Computational variants of a nanobody directed at cytochrome c from Acidobacteriota

The target was cytochrome c from Acidobacteriota, possibly a single domain of it: MTNRRLGALAALLSLAPLPLLAAEPSRSETWMTYCAVCHGDDGKAQTEKGKEKGARDLTNRKWQDSVDDPRLLKSITKGRDKMPAFGKKLTAEEIQALVEEVRAIGGKKGS
The starting nanobody, the first parent, had this sequence: QVQLQESGGGLVQPGGSLRLSCAASGTTYRISYMGWYRQAPGKERELVASIYGPDSTEYAESVEGRFTISRDNVKNTLYLQMNSLKPEDTAMYYCRDEIRFSWGQGTQVTVSS

Here is the predicted structure of the unmutated complex.
Amino acid sequence: MTNRRLGALAALLSLAPLPLLAAEPSRSETWMTYCAVCHGDDGKAQTEKGKEKGARDLTNRKWQDSVDDPRLLKSITKGRDKMPAFGKKLTAEEIQALVEEVRAIGGKKGS
Amino acid sequence: QVQLQESGGGLVQPGGSLRLSCAASGTTYRISYMGWYRQAPGKERELVASIYGPDSTEYAESVEGRFTISRDNVKNTLYLQMNSLKPEDTAMYYCRDEIRFSWGQGTQVTVSS
């Protein structure tokens, strides 16, 4: 009675190759509701309203490095130029999450 | 990726009405900035109406007062109500996601007596 070792039925289910995941948009509902109209879902501000309002291209690394998080927080909370204020529409926690989204758009993670 | 499917086109007499629909699928979040475009034979595609907020709409001068763009966020569907149709409104009508630059396939509207 030895041998059975054999039968690991590797039910190797035929794996579909893991798709190289088509990038799902990773933007929050808050971003899509309030920010994307001007900044786009990619942060490049290439929508027609973004161009009309002079919205910042948030993917620009030089700009990302030139602004600190307290300034981003202030701009979202109180507005800046043609960007409206969101302090009365969003909670402090939602606005903080948007600051993190702005950084993720610029390629900063977990900093 | 958002997929857009128009419907509601057809043949209508001058002075008639149609309502076009554009169903958006492939996303769980609302479509927030959308437009309707049209292309008549021999002409370039032109913007007809856009919606970018609950009370934020814009219209081409040629359709203002006759056409109304609206959105149902529960159904994730964009509408164009077209009233007082004229022969010059004859065109293929397209919806577009103005954030992702995705187009629908189009629906034909023909206004003739």
All structures and effects described here were computed from models of the two proteins together; none was measured.

The first variant carried the mutation Y to V at position 33 (numbered along the chain shown), in CDR1. It ranked far worse, and the parent was kept. In the parent, binder Y33 had packed against V37, T47 and K49 of the target. With V33, no reliable placement on the target was predicted. Valine is greasy but small and has no ring, so it probably could not cover the same three residues.

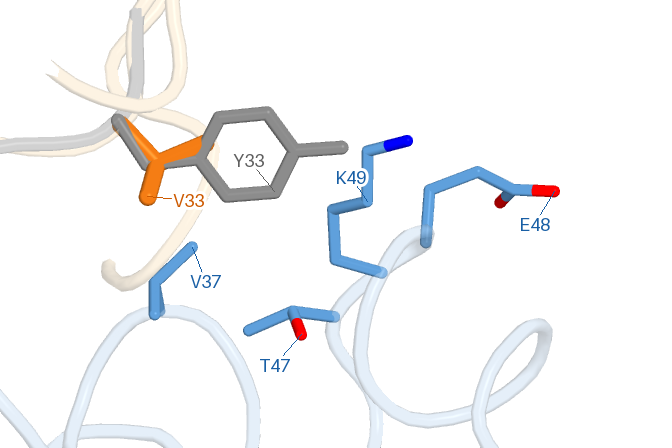
Close-up of Y33V, with the old side chain in gray, the new one in orange and target residues V37, T47, E48 and K49 in blue; the variant is laid onto the earlier pose. The close-ups each come from a single predicted structure, whose polar contacts are dashed; the text follows the consensus of the predictions, so the two can differ.

The second variant combined Y to W at position 29 in CDR1 with Y to M at position 52 in CDR2. Predicted binding was far weaker, so the parent did not change. Y29 had rested on target M32, while Y52 had both packed against target K49 and hydrogen-bonded to it. The model gave no dependable pose for the double variant. Methionine cannot replace tyrosine's hydroxyl, which may have mattered, but the two mutations could not be separated here.

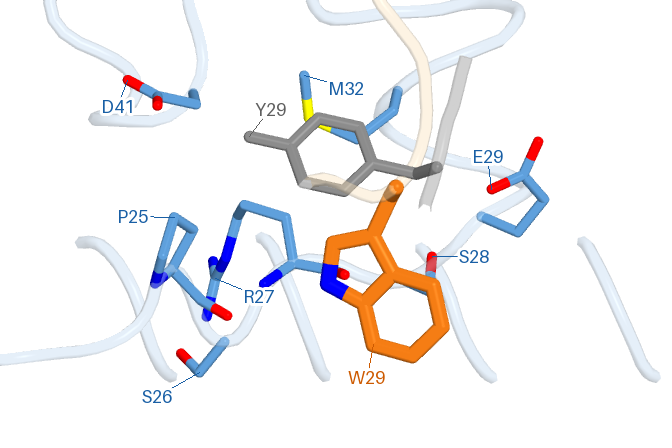
Close-up of Y29W, laid onto the earlier pose, with target residues P25, S26, R27, S28, E29, M32 and D41.

Next, Y was changed to Q at position 52, on the unchanged parent. Computed binding went down sharply, and the mutation was dropped. Glutamine is polar and could in principle still hydrogen-bond to target K49, yet the predicted complex lost its definite arrangement. The likely deficit was the aromatic ring, which had lain against K49.

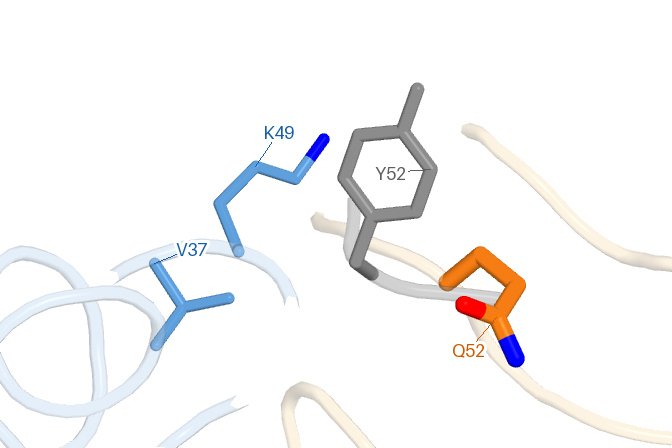
Close-up of Y52Q, with target residues V37 and K49.

The same position was then changed from Y to N. This variant also ranked far worse, and the parent stayed in place. Asparagine is polar like glutamine but shorter, and again the contacts of Y52 with target K49 were not replaced in any trustworthy pose. Polarity without a ring appeared insufficient at this CDR2 position.

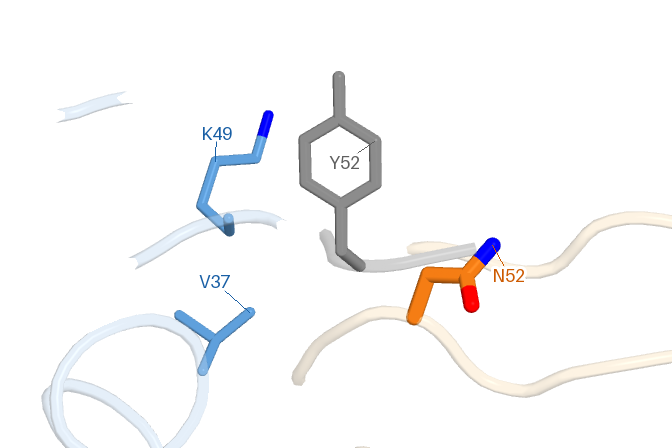
Close-up of Y52N, with target residues V37 and K49.

The mutation R to I at position 30, in CDR1, came next. The modelled interaction became far stronger, and this variant became the new parent. R30 had formed a salt bridge with target E29; I30 packed against that residue instead. The binder also shifted on the target, bringing Y52 against V37 and F101 against T47. The gain therefore probably owed more to the new overall fit than to the single contact at position 30, since a salt bridge had been given up.

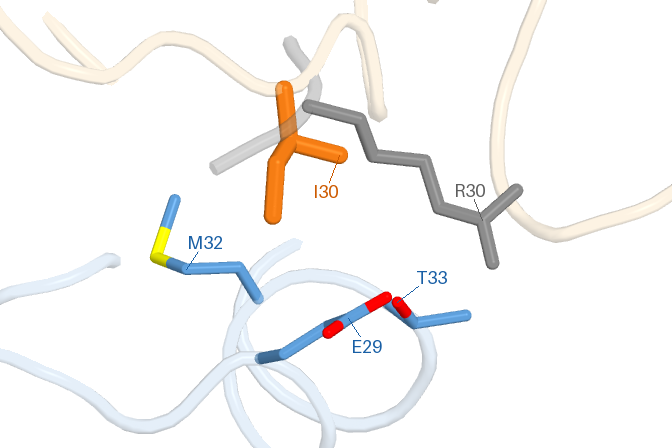
Close-up of R30I, with target residues E29, M32 and T33.

On this new parent, E was changed to I at position 58 in CDR2 and I to G at position 99 in CDR3. The pair ranked far worse and was not carried forward. E58 had formed a salt bridge with target K49, and I99 had packed against A36, G40 and D41. Isoleucine has no charge to offer the lysine, and glycine has no side chain to fill the space left by I99. Either loss could have contributed; no reliable pose was predicted, and the pair did not show which mattered more.

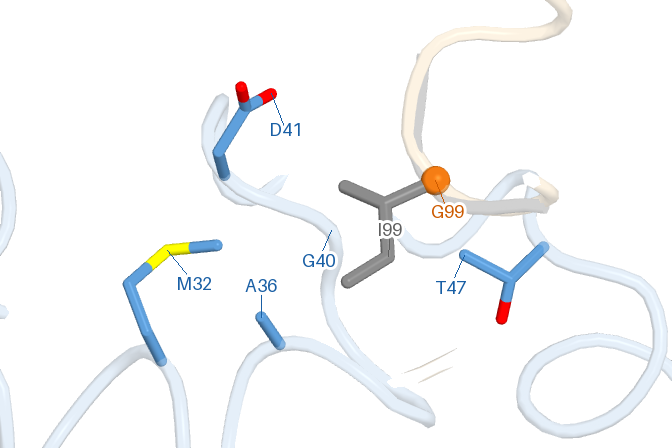
Close-up of I99G, laid onto the earlier pose, with target residues M32, A36, G40, D41 and T47.

A smaller mutation followed in CDR2, G to A at position 53. Predicted binding was weaker, though the drop was less severe than in the preceding variant, and the parent was retained. G53 had made only light contact with target T33 and V37, and A53 held no lasting contact with either. The added methyl group may have been slightly too bulky for this close approach.

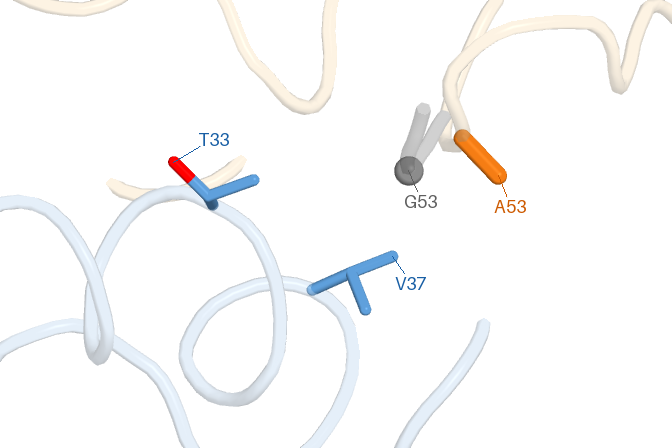
Close-up of G53A, with target residues T33 and V37.

Position 52 was then changed from Y to W. The variant ranked far worse than the parent, which remained unchanged. Y52 now packed against target V37 and K49 and hydrogen-bonded to K49. Tryptophan kept an aromatic side chain, but no firm pose emerged. Its larger size and the absence of tyrosine's hydroxyl are plausible reasons, and they suggest that a ring alone was not enough.

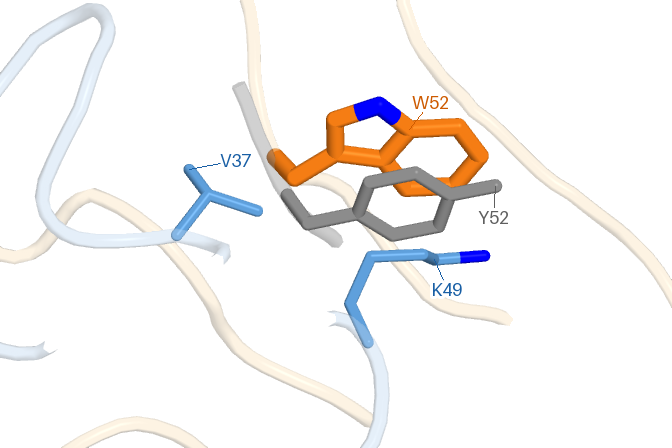
Close-up of Y52W, with target residues V37 and K49.

Two mutations were combined in the next variant: Y to R at position 29 in CDR1 and E to N at position 98 in CDR3. It ranked better, and both were carried into the new parent. Y29 had lost any stable contact after the earlier shift, whereas R29 formed a salt bridge with target E29 and hydrogen bonds to the backbone of R27 and S28. N98 touched T47 and E48 only lightly. Elsewhere, binder R96 gained a salt bridge with target E48, while I99 lost its packing on G40. Positive charge facing acidic E29 probably helped, but the contribution of E98N was not isolated.

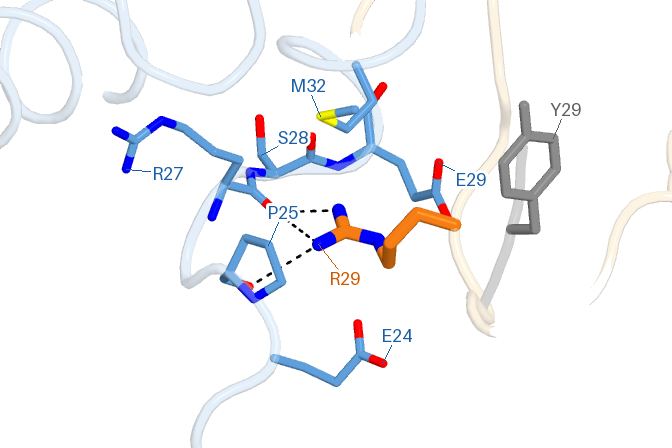
Close-up of Y29R, with the old binder laid onto the new pose and target residues E24, P25, R27, S28, E29 and M32.

From that parent, Y was changed to K at position 33 and N to G at position 98. Computed binding fell heavily, and neither mutation was kept. Y33 had packed against target V37, T47 and K49, and its side chain had hydrogen-bonded to the backbone of K49. A lysine there would place positive charge near the target's own lysine, a likely source of repulsion. N98 had made only slight contact, but its share in the failure remained unknown.

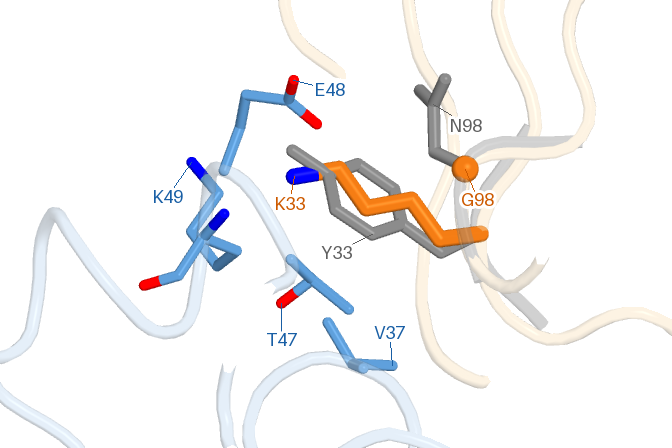
Close-up of Y33K and N98G, laid onto the earlier pose, with target residues V37, T47, E48 and K49.

The following variant paired S to R at position 32 in CDR1 with G to Y at position 53 in CDR2. It ranked worse, and the parent was kept, although several contacts had been added. R32 formed a salt bridge with target E29, kept the hydrogen bond to the backbone of M32 and gained one to T33; Y53 packed against T33 and Y34. In exchange, R29 lost its hydrogen bond to the backbone of S28, I30 its packing on M32, and P54 its packing on Y34. Two larger side chains may have disturbed neighbors that already fitted, though the contacts alone do not settle this.

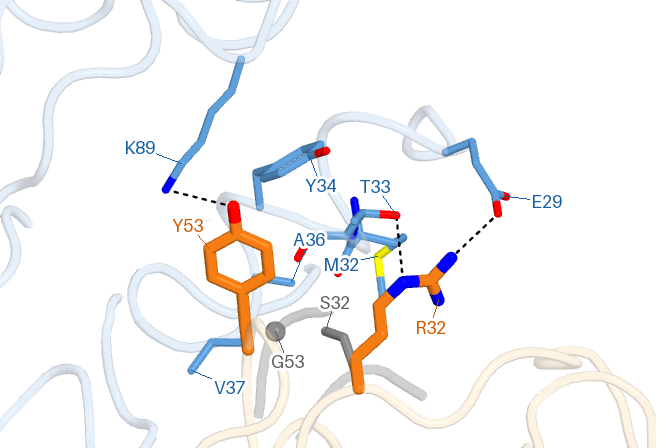
Close-up of S32R and G53Y, with target residues E29, M32, T33, Y34, A36, V37 and K89.

Position 52 was changed once more, from Y to K. The modelled interaction was far weaker, and the parent stood. Y52 had been packing against target V37 and K49. Lysine offered no ring and set a second positive charge close to K49, so repulsion probably added to the loss, and no convincing pose was found.

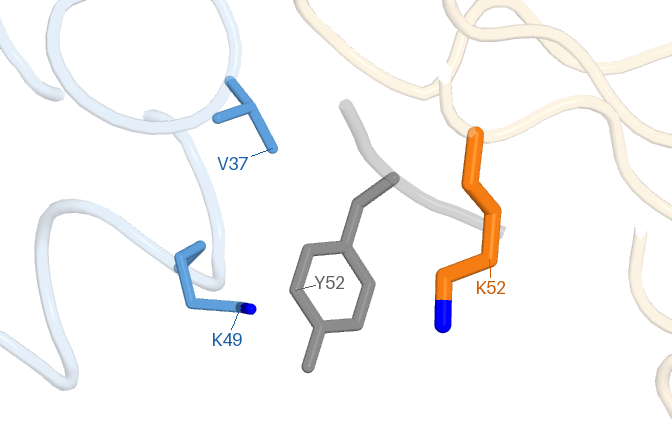
Close-up of Y52K, with target residues V37 and K49.

At position 33, Y was next changed to N, this time alone. The variant ranked far worse and was set aside. Asparagine is polar but has neither the size nor the ring of Y33, which had covered target V37, T47 and K49. The predicted pose was no longer dependable, much as with valine at this position.

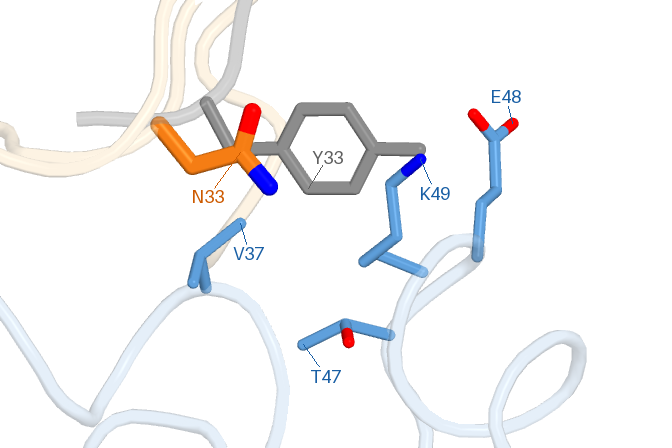
Close-up of Y33N, with target residues V37, T47, E48 and K49.

A double variant then joined Y to R at position 33 with P to I at position 54 in CDR2. Predicted binding was again far weaker, and the parent was unchanged. Arginine is large, but its positive charge would probably sit poorly beside target K49. P54 had packed against target Y34; whether its replacement also did harm could not be told from the pair.

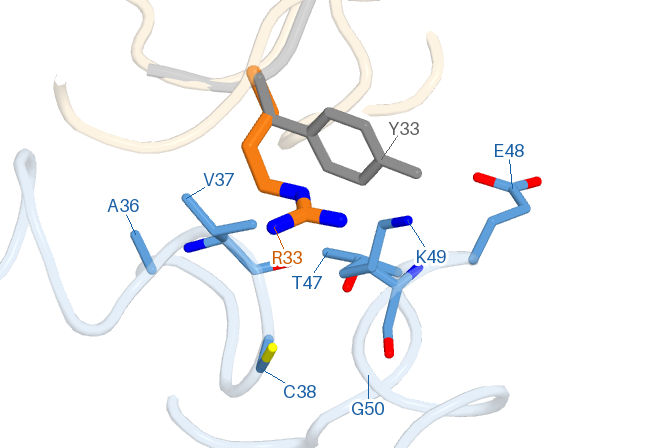
Close-up of Y33R, laid onto the earlier pose, with target residues A36, V37, C38, T47, E48, K49 and G50.

T was changed to S at position 28, in CDR1. The ranking was essentially level with that of the parent, and the mutation was not carried forward. Neither T28 nor S28 held a stable contact with the target, and the two side chains are both small and hydroxyl-bearing, which fits the negligible effect.

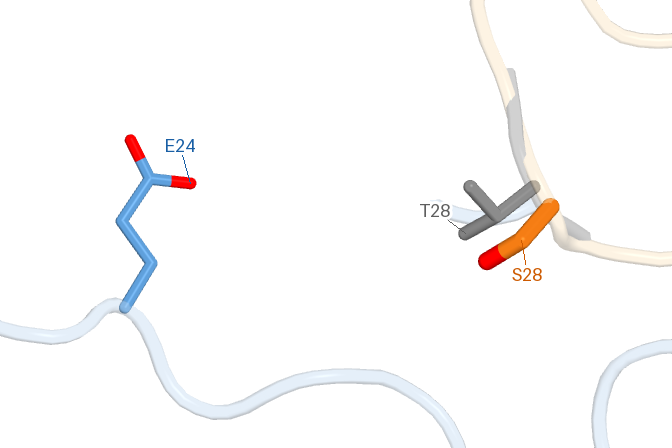
Close-up of T28S, with target residue E24.

The next variant combined R to K at position 29 with S to G at position 56 in CDR2. It ranked better, and became the new parent with both mutations. K29 gave up the salt bridge with target E29 and the hydrogen bond to the backbone of S28, but kept the one to the backbone of R27 and packed against S28, E29 and M32. I30 gained a hydrogen bond from its own backbone to E29 and packing on T33, and I99 again packed on G40. Position 56 touched nothing steadily before or after. The slimmer lysine may have let the neighboring residues settle, but the effect of S56G was not separated.

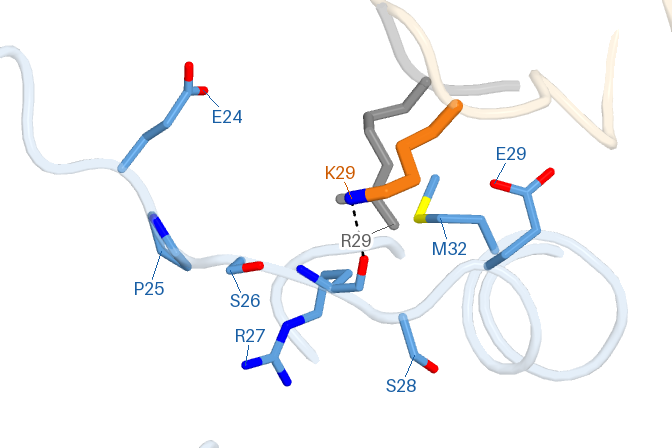
Close-up of R29K, with target residues E24, P25, S26, R27, S28, E29 and M32.

On this parent, I was changed to R at position 30 and F to Y at position 101 in CDR3. The pair ranked worse, and the parent was retained. R30 formed a salt bridge with target E29 and a hydrogen bond to T33, while Y101 exchanged packing on Q46 and T47 for packing on E48 and hydrogen bonds to the backbone of Q46 and E48. Meanwhile K29 lost its packing on E29 and M32, and S32 its hydrogen bond to the backbone of M32. The new polar contacts apparently did not repay those losses, though blame could not be assigned to either mutation.

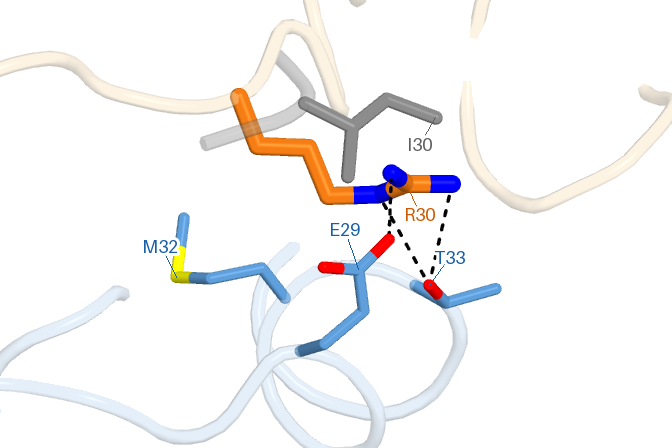
Close-up of I30R, with target residues E29, M32 and T33.

The best design overall was thus the parent carrying K29, I30, G56 and N98, whose predicted binding was far stronger than that of the starting nanobody: QVQLQESGGGLVQPGGSLRLSCAASGTTKIISYMGWYRQAPGKERELVASIYGPDGTEYAESVEGRFTISRDNVKNTLYLQMNSLKPEDTAMYYCRDNIRFSWGQGTQVTVSS

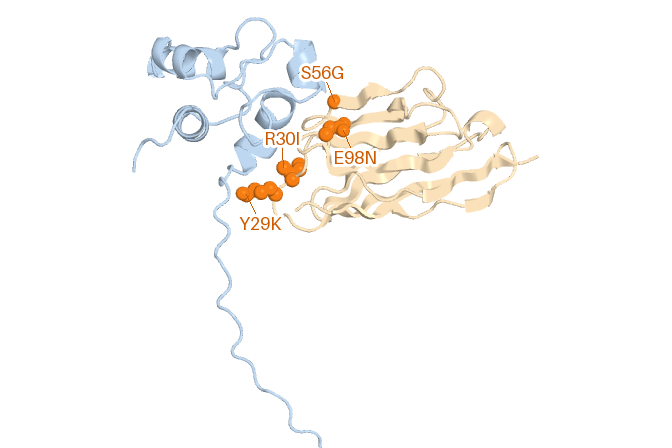
The whole final complex, with the target in pale blue, the binder in pale orange and the side chains that differ from the start as orange spheres.

Taken together, the predictions favored a binder that kept tyrosine at positions 33 and 52. At 33, valine and asparagine failed alone, and lysine and arginine failed in pairs; at 52, glutamine, asparagine, tryptophan and lysine failed alone, and methionine in a pair. Both tyrosines lay against target K49, where a ring with a hydroxyl seemed to suit and added positive charge did not. Position 30 favored greasy isoleucine over arginine, most clearly in the single mutation. Position 29 appeared to suit a long, positively charged side chain near target E29, with lysine preferred to arginine, although every change there came with another.

Opposite charges also marked the final interface: binder E58 faced K49, R96 faced E48 and R100 faced D41. Those pairings are worth preserving, but R96 and R100 were never varied, and E58 was lost only together with I99. I99 and F101 supplied greasy packing in CDR3, and S32 a small polar contact with the backbone of M32. Glycine was favored at position 53, where even alanine cost something. The predictions advise against trading well-packed side chains for extra polar contacts, since variants that gained salt bridges and hydrogen bonds could still rank worse.